Biochemist: The target is a DUF1934 domain-containing protein.

Its sequence is: MTAITINLTSKITQENESETFTKQIPGKMTEENGITRISYDEEEAISVKMLLKEDELIIRRGADKNNYSFMKFVPGEKESCRYVVEGRQMDMVSVTNLLEYVTQEDGSRKLRVEYDLFNGLYLIGNYTVTLIFT

The starting minibinder is: SDDDLEELFRRYLKQYFRRFLRMKRDGESDDDIIEFIADKVLSIEDDEAREEVYLLMAALMMIQGFPGALRFAREVRERMERQ

Structure prediction before any mutation:
């Protein structure tokens, strides 16, 4: 595992109003055979793990088997997102608009996913999540 | 009707999630955010709507990476069980 510094930007847009949140987090990365793994910790013993293949991103976030989420992003596809809250499971649906992973001119890596998140037919919002790391 | 209740539940979720986002943007403490949103969720009189809004708010807080998401989920569950 390689130590990295992650600059995370999360943007949510609802009915043309947007909120953007940015933070810098220490993390870890491996890259082998076309598979990139990224991990970092949040407060309250919450761990975030991302697995990136050529056209697929998986994000697992959680503290334990009773409190976690699983999101899968495939460009142009509708995917079920699992959320377990105090042992109760619920699902939402994501529609992935963009998944991009590139090395920038300064050598940093940029991972970006844009998706719409739905509860049934109700649009929760449009999300853009960007990680820039070295 | 049941359809109207589902629509009202989704409107409440939208209001509470947008309020959460604004409190987070404004730099309010995790404790203040948890208490305010919990009080709003617990104020929903319909038991089924309250449970659904609770689960969705906790999930959305987790998606946002809110450090207090787990504490919110546990504290609201405990308070609902005391009602």
């Amino acid at each position: 595992m390689t130590a990295i510094t992650i600059n995370l930007t999360s943007k949510i847009t609802q009915e043309n109003e947007s909120e953007t949140f940015t933070k810098q987090i220490p993390g870890k990365m491996t890259e082998e055979n076309g598979i990139t793994r990224i991990s970092y910790d949040e407060e309250e013993a919450i761990s975030v793990k991302m697995l990136l293949k050529e056209d697929e991103l998986i994000i697992r976030r959680g503290a334990d088997k009773n409190n976690y989420s699983f999101m899968k992003f495939v460009p142009g596809e509708k995917e079920s997102c699992r959320y377990v809250v105090e042992g109760r499971q619920m699902d939402m649906v994501s529609v992935t608009n963009l998944l991009e992973y590139v090395t920038q001119e300064d050598g940093s890596r940029k991972l970006r996913v844009e998706y719409d998140l739905f509860n049934g037919l109700y649009l929760i919002g449009n999300y853009t999540v960007t990680l820039i790391f070295t | 009707s049941d359809d109207d209740l589902e629509e009202l539940f989704r409107r409440y979720l939208k209001q509470y999630f947008r309020r959460f986002l604004r409190m987070k943007r404004d730099g309010e403490s995790d404790d203040d955010i948890i208490e305010f949103i919990a009080d709003k969720v617990l104020s929903i009189e319909d038991d089924e709507a309250r449970e659904e809004v609770y689960l969705l708010m906790a999930a959305l807080m987790m998606i946002q990476g809110f450090p207090g998401a787990l504490r919110f989920a546990r504290e609201v569950r405990e308070r609902m069980e005391r009602q």

Structural biologist: Every structure and binding effect here is computed, not measured.

Biochemist: What happens in the first round, when binder Arg10 goes to Trp?

Structural biologist: Arg10 rests on target Tyr122 and hydrogen-bonds to the backbone of Asn119. Computed binding hardly moves, so the parent sequence, our best so far, stays. Trp keeps the Tyr122 contact without the hydrogen bond, suggesting that bond is dispensable.

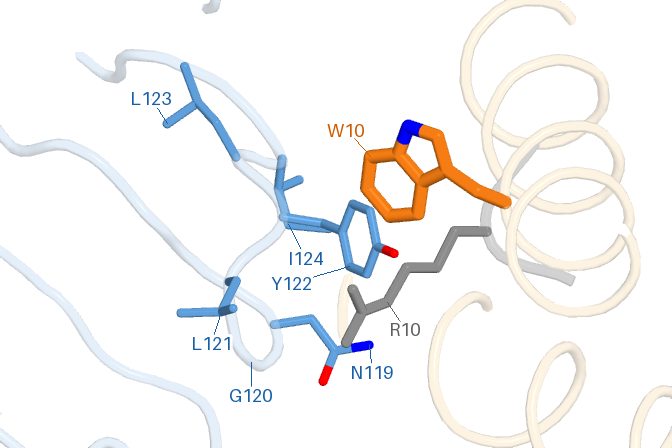
Arg10 to Trp, with the old side chain gray, the new one orange, and target residues including Asn119 and Tyr122 blue. The close-ups each come from a single predicted structure, whose polar contacts are dashed; only those that persist from model to model count as bonds in the text.

Biochemist: And Ile63 to Asp, in the binder's third helix?

Structural biologist: Ile63 lies against target Tyr127. The substitution ranks better and enters the parent sequence. Asp forms a salt bridge and a backbone hydrogen bond with target Arg61, and touches and hydrogen-bonds to Tyr83. Those polar partners probably repay the cost of taking a carboxylate out of water.

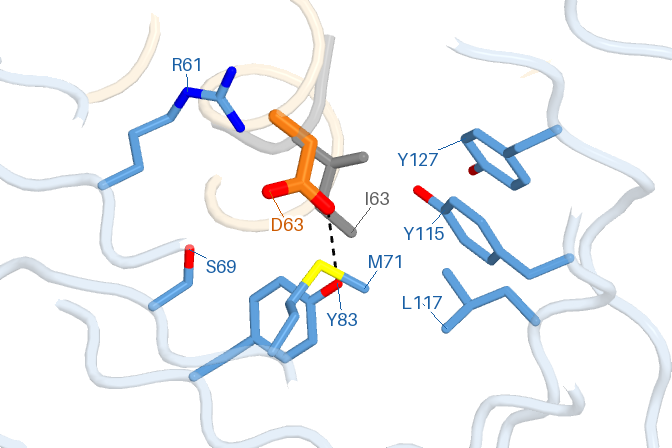
Ile63 to Asp among target Arg61, Tyr83 and Tyr127.

Biochemist: What about Ala59 to Leu, a turn earlier?

Structural biologist: Ala59 sits on target Tyr83. Computed binding goes down, so Ala stays. Leu also reaches target Met90, but binder Leu60 loses target Met92. The extra bulk may disturb how the helix seats.

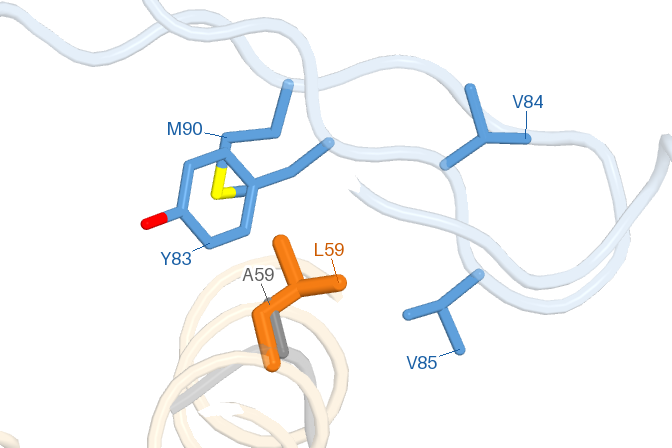
Ala59 to Leu beside target Tyr83, Val85 and Met90.

Biochemist: Suppose we combine Arg10 to Glu, Lys14 to Arg, Leu21 to Ile and Pro67 to Lys.

Structural biologist: In the first helix, Arg10 meets target Tyr122, Lys14 pairs with Glu15, and Leu21 touches Ile12 and Phe21; the loop's Pro67 meets target Glu43. The ranking is about level, and none is kept. Those contacts persist and Lys67 adds a salt bridge to Glu43, but binder Tyr54 loses its hydrogen bond to target Glu86. Gains and losses may cancel.

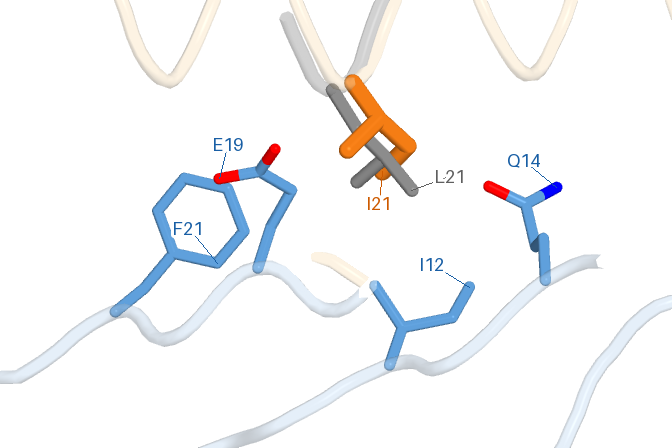
Leu21 to Ile near target Ile12, Glu19 and Phe21.

Biochemist: How does Lys24 to Val fare, in the first helix?

Structural biologist: Lys24 leans on target Phe21. Val is predicted to strengthen binding and is carried forward. It touches the same ring, while binder Leu13 and Tyr54 gain contacts with target Tyr122 and Val85, respectively. A compact nonpolar group may suit Phe21 better than a flexible, charged one.

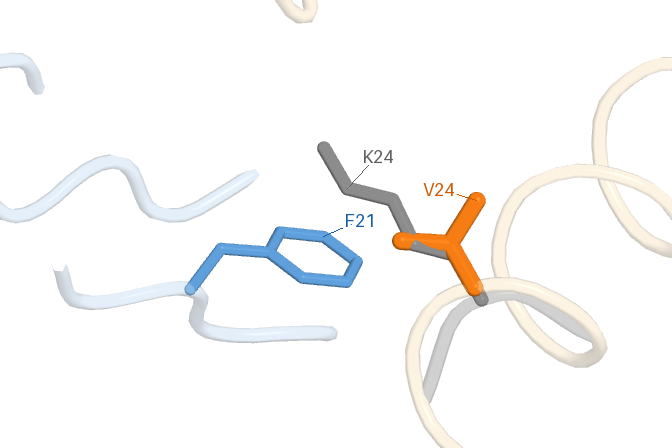
Lys24 to Val beside target Phe21.

Biochemist: Next come Leu13 to Phe, Leu21 to Met, Ala59 to Ile and Gly65 to Asn.

Structural biologist: Leu13 contacts target Tyr122 and Ile124, Leu21 contacts Ile12 and Phe21, and Ala59 contacts Tyr83; the loop's Gly65 grazes target Lys23 and Glu42. This set ranks worse and is dropped. Asn65 hydrogen-bonds to Glu42 and Ile59 reaches further, but Met21 leaves Phe21, and binder Leu60 again loses target Met92. Crowding at 59 is plausible, though not isolated here.

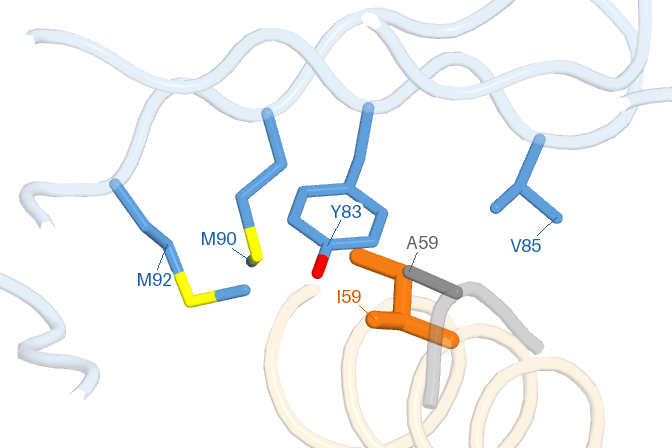
Ala59 to Ile among target Tyr83, Val85, Met90 and Met92.

Biochemist: What of Lys14 to Arg, Phe17 to Ile, Leu56 to Phe and Ala73 to Ile?

Structural biologist: Lys14 pairs with target Glu15, Phe17 covers Ile124, and Leu56 meets Met90, Met92 and Asn119. Ala73, in the fourth helix, only skims the target. Computed binding falls sharply, and the parent sequence stands. Ile17 trades Ile124 for target Gln14, Phe56 and Ile73 add contacts, and binder Arg10 and Leu13 come off target Tyr122. The first helix may be displaced, but no single substitution can be blamed.

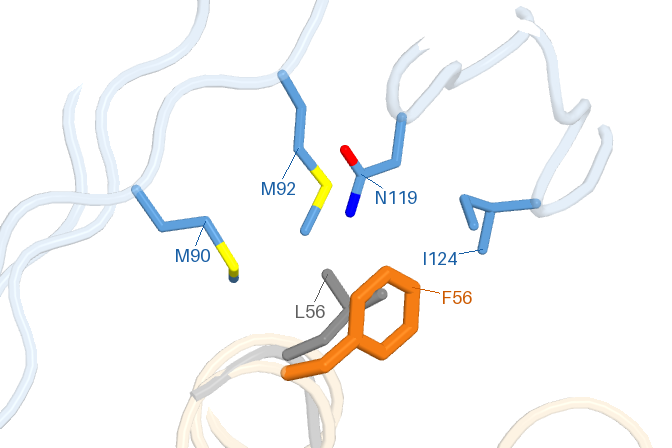
Leu56 to Phe with target Met90, Met92, Asn119 and Ile124.

Biochemist: And Glu52 to Arg, in the third helix?

Structural biologist: Glu52 has no consistent partner on the target. The prediction is essentially unchanged, so Glu remains. Arg only brushes target Asn119, probably too lightly to matter.

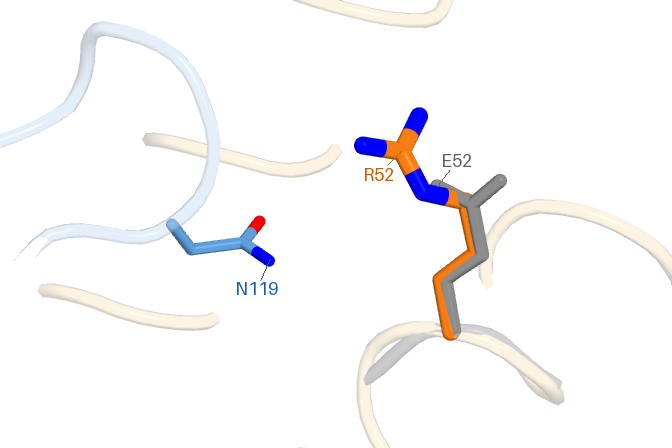
Glu52 to Arg near target Asn119.

Biochemist: How about Arg22 to Val, Glu51 to Tyr, Tyr54 to Phe and Ala59 to Gln?

Structural biologist: Arg22 and Glu51 form salt bridges with target Glu17 and Arg88, while Tyr54 and Ala59 touch target Val85 and Tyr83. The combination ranks far worse and is discarded. Both bridges vanish, though Tyr51 hydrogen-bonds to Arg88. Phe54 nearly leaves Val85, and Gln59 puts a larger, polar group against it and Tyr83. Lost charge pairs and crowding could both contribute.

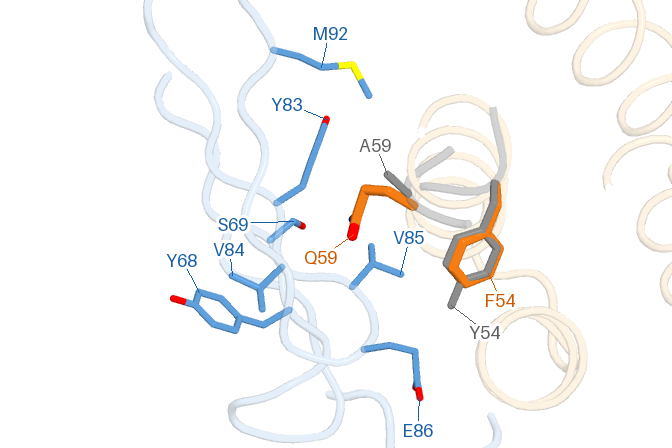
Ala59 to Gln and Tyr54 to Phe near target Tyr83, Val85 and Glu86.

Biochemist: What does Arg10 to Glu do alone?

Structural biologist: Arg10 still rests on target Tyr122. Computed binding holds steady, and so does the parent sequence. Glu makes no lasting contact, so this position seems to contribute little.

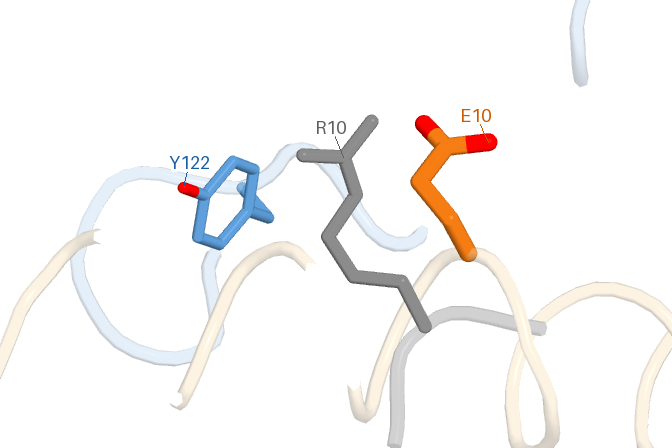
Arg10 to Glu near target Tyr122.

Biochemist: And Glu51 to Trp?

Structural biologist: Glu51 pairs with target Arg88. Trp ranks about the same and isn't adopted. It lies against Arg88, which now pairs with binder Glu81, perhaps compensating for the lost bridge.

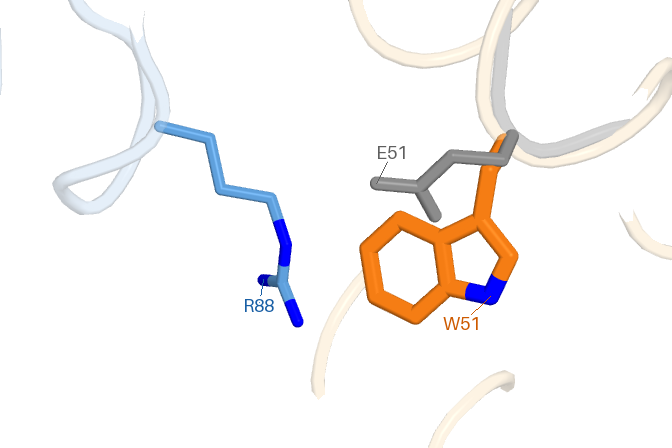
Glu51 to Trp beside target Arg88.

Biochemist: Take Met62 to Trp, Asp63 to Ile, Gly65 to Arg and Arg77 to Val together.

Structural biologist: Met62 touches target Arg61 and Tyr68, and Asp63 hydrogen-bonds to Tyr83. Gly65 makes only glancing contact, and Arg77 sits near the like-charged target Arg88. This round is predicted to weaken binding, so nothing carries over. Trp62 makes broad contact, but Ile63 cannot hydrogen-bond to Tyr83, and Arg65, while pairing with target Glu42, approaches Arg61. The lost bond and repulsion may outweigh the gains.

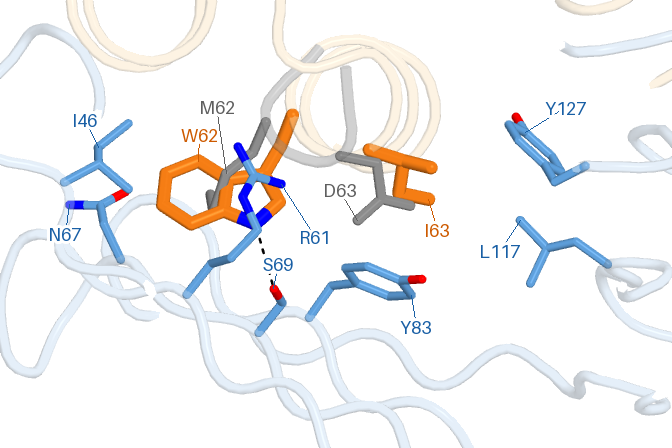
Met62 to Trp and Asp63 to Ile among target Arg61, Ser69, Tyr83 and Tyr127.

Biochemist: What if the substitution is Glu51 to Ser?

Structural biologist: That again removes a salt bridge to target Arg88. There is no clear change in rank, and Glu stays. Ser hydrogen-bonds to Arg88, and binder Arg77 pairs with target Glu86. A charge at 51 appears optional.

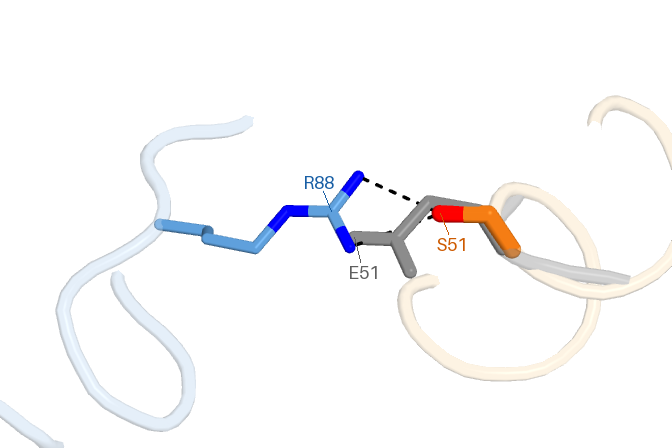
Glu51 to Ser beside target Arg88.

Biochemist: Now Val24 to Leu, Leu55 to Ala, Leu60 to Arg and Leu70 to Tyr?

Structural biologist: Their target partners are Phe21 for Val24, Val85 and Arg88 for Leu55, Met92 and Ile124 for Leu60, and Glu44, Ile46 and Asn67 for Leu70. Computed binding drops steeply, and the set is rejected. Leu24 keeps Phe21 and Tyr70 reaches target Ala63, but Ala55 loses Val85, and Arg60 brings charge against nonpolar Ile124. Disrupted hydrophobic packing is a likely cause, though the effects can't be separated.

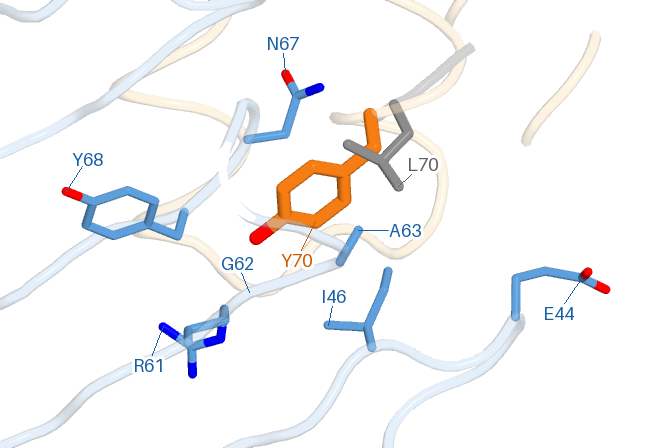
Leu70 to Tyr near target Ile46, Ala63 and Asn67.

Biochemist: What about Phe17 to Tyr, Glu52 to Arg, Leu56 to Val and Arg74 to Lys?

Structural biologist: Phe17 touches target Ile124, Glu52 lacks a steady partner, Leu56 meets target Met90, Met92 and Asn119, and Arg74 pairs with target Asp64 and Glu86. Computed binding goes up, and all four join the parent sequence. Tyr17 keeps Ile124, adds target Gln14 and hydrogen-bonds to Tyr127, while Arg52 hydrogen-bonds to Asn119. Val56 retains only Met90, and Lys74 only Glu86. Arg52 alone made no difference, so perhaps the smaller Val56 opens its way to Asn119, but the credit belongs to the group.

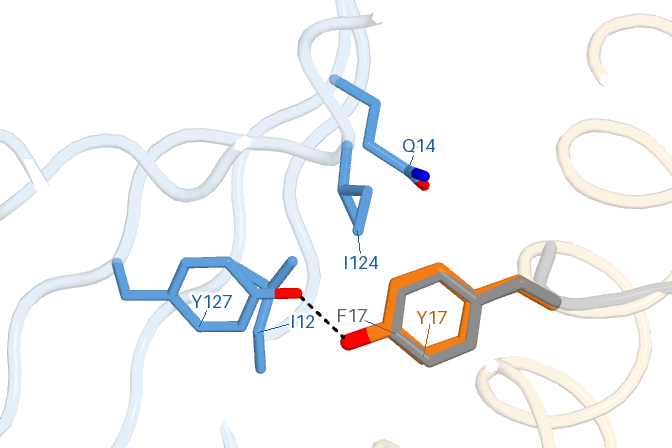
Phe17 to Tyr among target Ile12, Gln14, Ile124 and Tyr127.

Biochemist: And Leu55 to Tyr?

Structural biologist: Leu55 sits against target Val85. The two designs rank alike, so Leu is retained. Tyr also reaches target Arg88 and Met90, but binder Lys74 loses its bridge to target Glu86, possibly offsetting that.

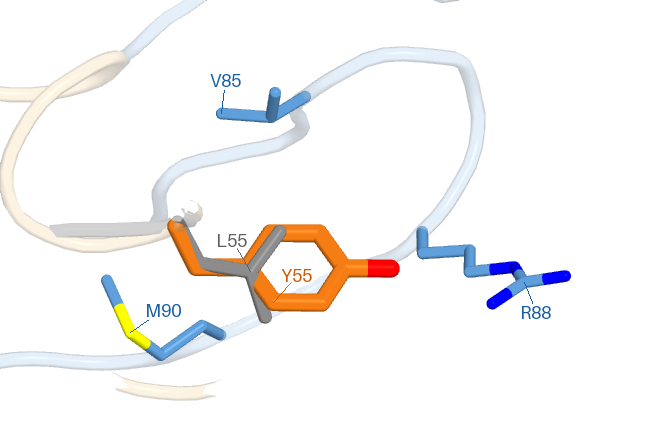
Leu55 to Tyr with target Val85, Arg88 and Met90.

Biochemist: How do Arg10 to Met, Arg18 to Asn, Val56 to Tyr and Pro67 to Tyr fare?

Structural biologist: On the target, Arg10 meets Tyr122, Arg18 bridges to Glu15 and Glu17, Val56 meets Met90, and Pro67 meets Glu43. The variant ranks worse and is set aside. Met10 and both tyrosines widen their contacts, but Asn18 loses the bridges and binder Leu13 leaves Tyr122. The missing charge or the bulk at 56 could be responsible.

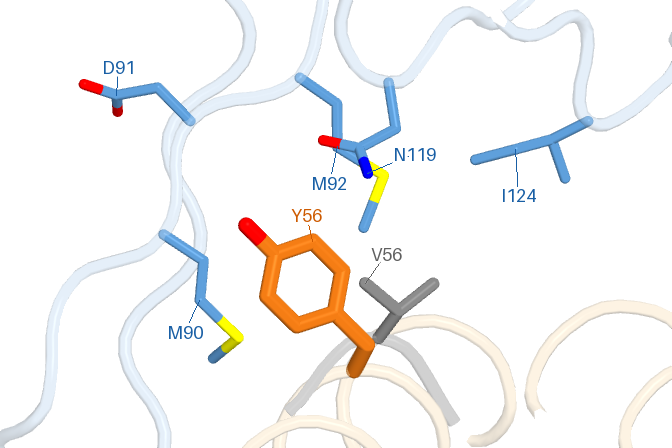
Val56 to Tyr near target Met90, Met92 and Asn119.

Biochemist: And Arg10 to Gln, Asp30 to Ala, Glu48 to Ala and Tyr54 to Trp?

Structural biologist: Arg10 and Tyr54 touch target Tyr122 and Val85; neither acid has a stable target contact. Predicted binding is much the same, leaving the parent sequence in place. Gln10 keeps Tyr122 and Trp54 extends onto target Glu86 and Arg88, while binder Lys74 loses its salt bridge, perhaps an even trade.

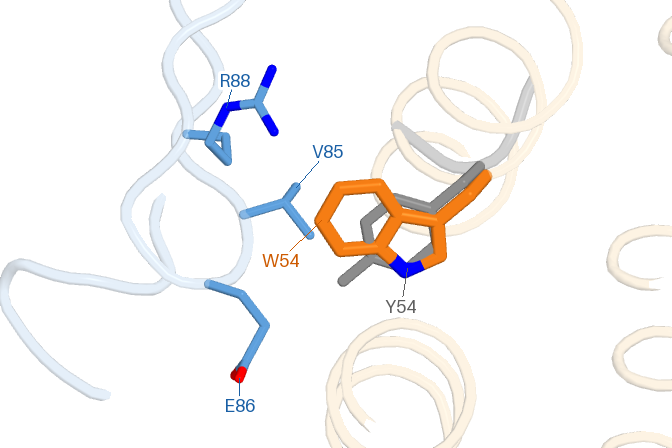
Tyr54 to Trp beside target Val85, Glu86 and Arg88.

Biochemist: Which design is best overall?

Structural biologist: The one carrying Ile63 to Asp, Lys24 to Val, Phe17 to Tyr, Glu52 to Arg, Leu56 to Val and Arg74 to Lys. It ranks far better than the start, and its interface is modelled with confidence.

Its sequence is: SDDDLEELFRRYLKQYYRRFLRMVRDGESDDDIIEFIADKVLSIEDDEARERVYLVMAALMMDQGFPGALRFAKEVRERMERQ

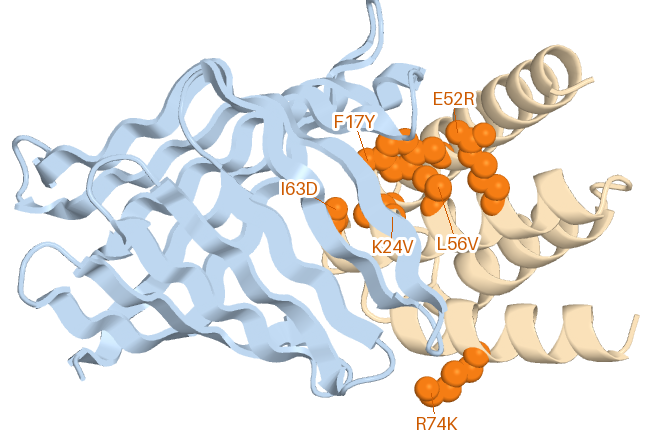
The final complex, with the target pale blue, the binder pale orange and the substituted side chains as orange spheres.

Biochemist: So what does this target want from a binder?

Structural biologist: The predictions favor nonpolar packing on its strands, with well-placed polar groups. From the third helix, that means Asp63 facing target Arg61 and Tyr83, a small Ala59, and hydrophobic residues at 55, 56 and 60 over target Val85, Met90 and Ile124. From the first, it means Leu21 and Val24 around target Phe21. Tyr17 and Arg52, hydrogen-bonding to target Tyr127 and Asn119, are favored as part of a group. Basic residues at 14, 18, 22 and 25 complement target Glu15, Glu17 and Glu19, though none was varied alone.

Binder positions 10 and 51 tolerate varied side chains. The predictions argue against enlarging 59 and, less certainly because those substitutions came in sets, against aromatics at 56, charge at 60 and removing the arginines at 18 or 22. Larger side chains often add contacts here without improving computed binding.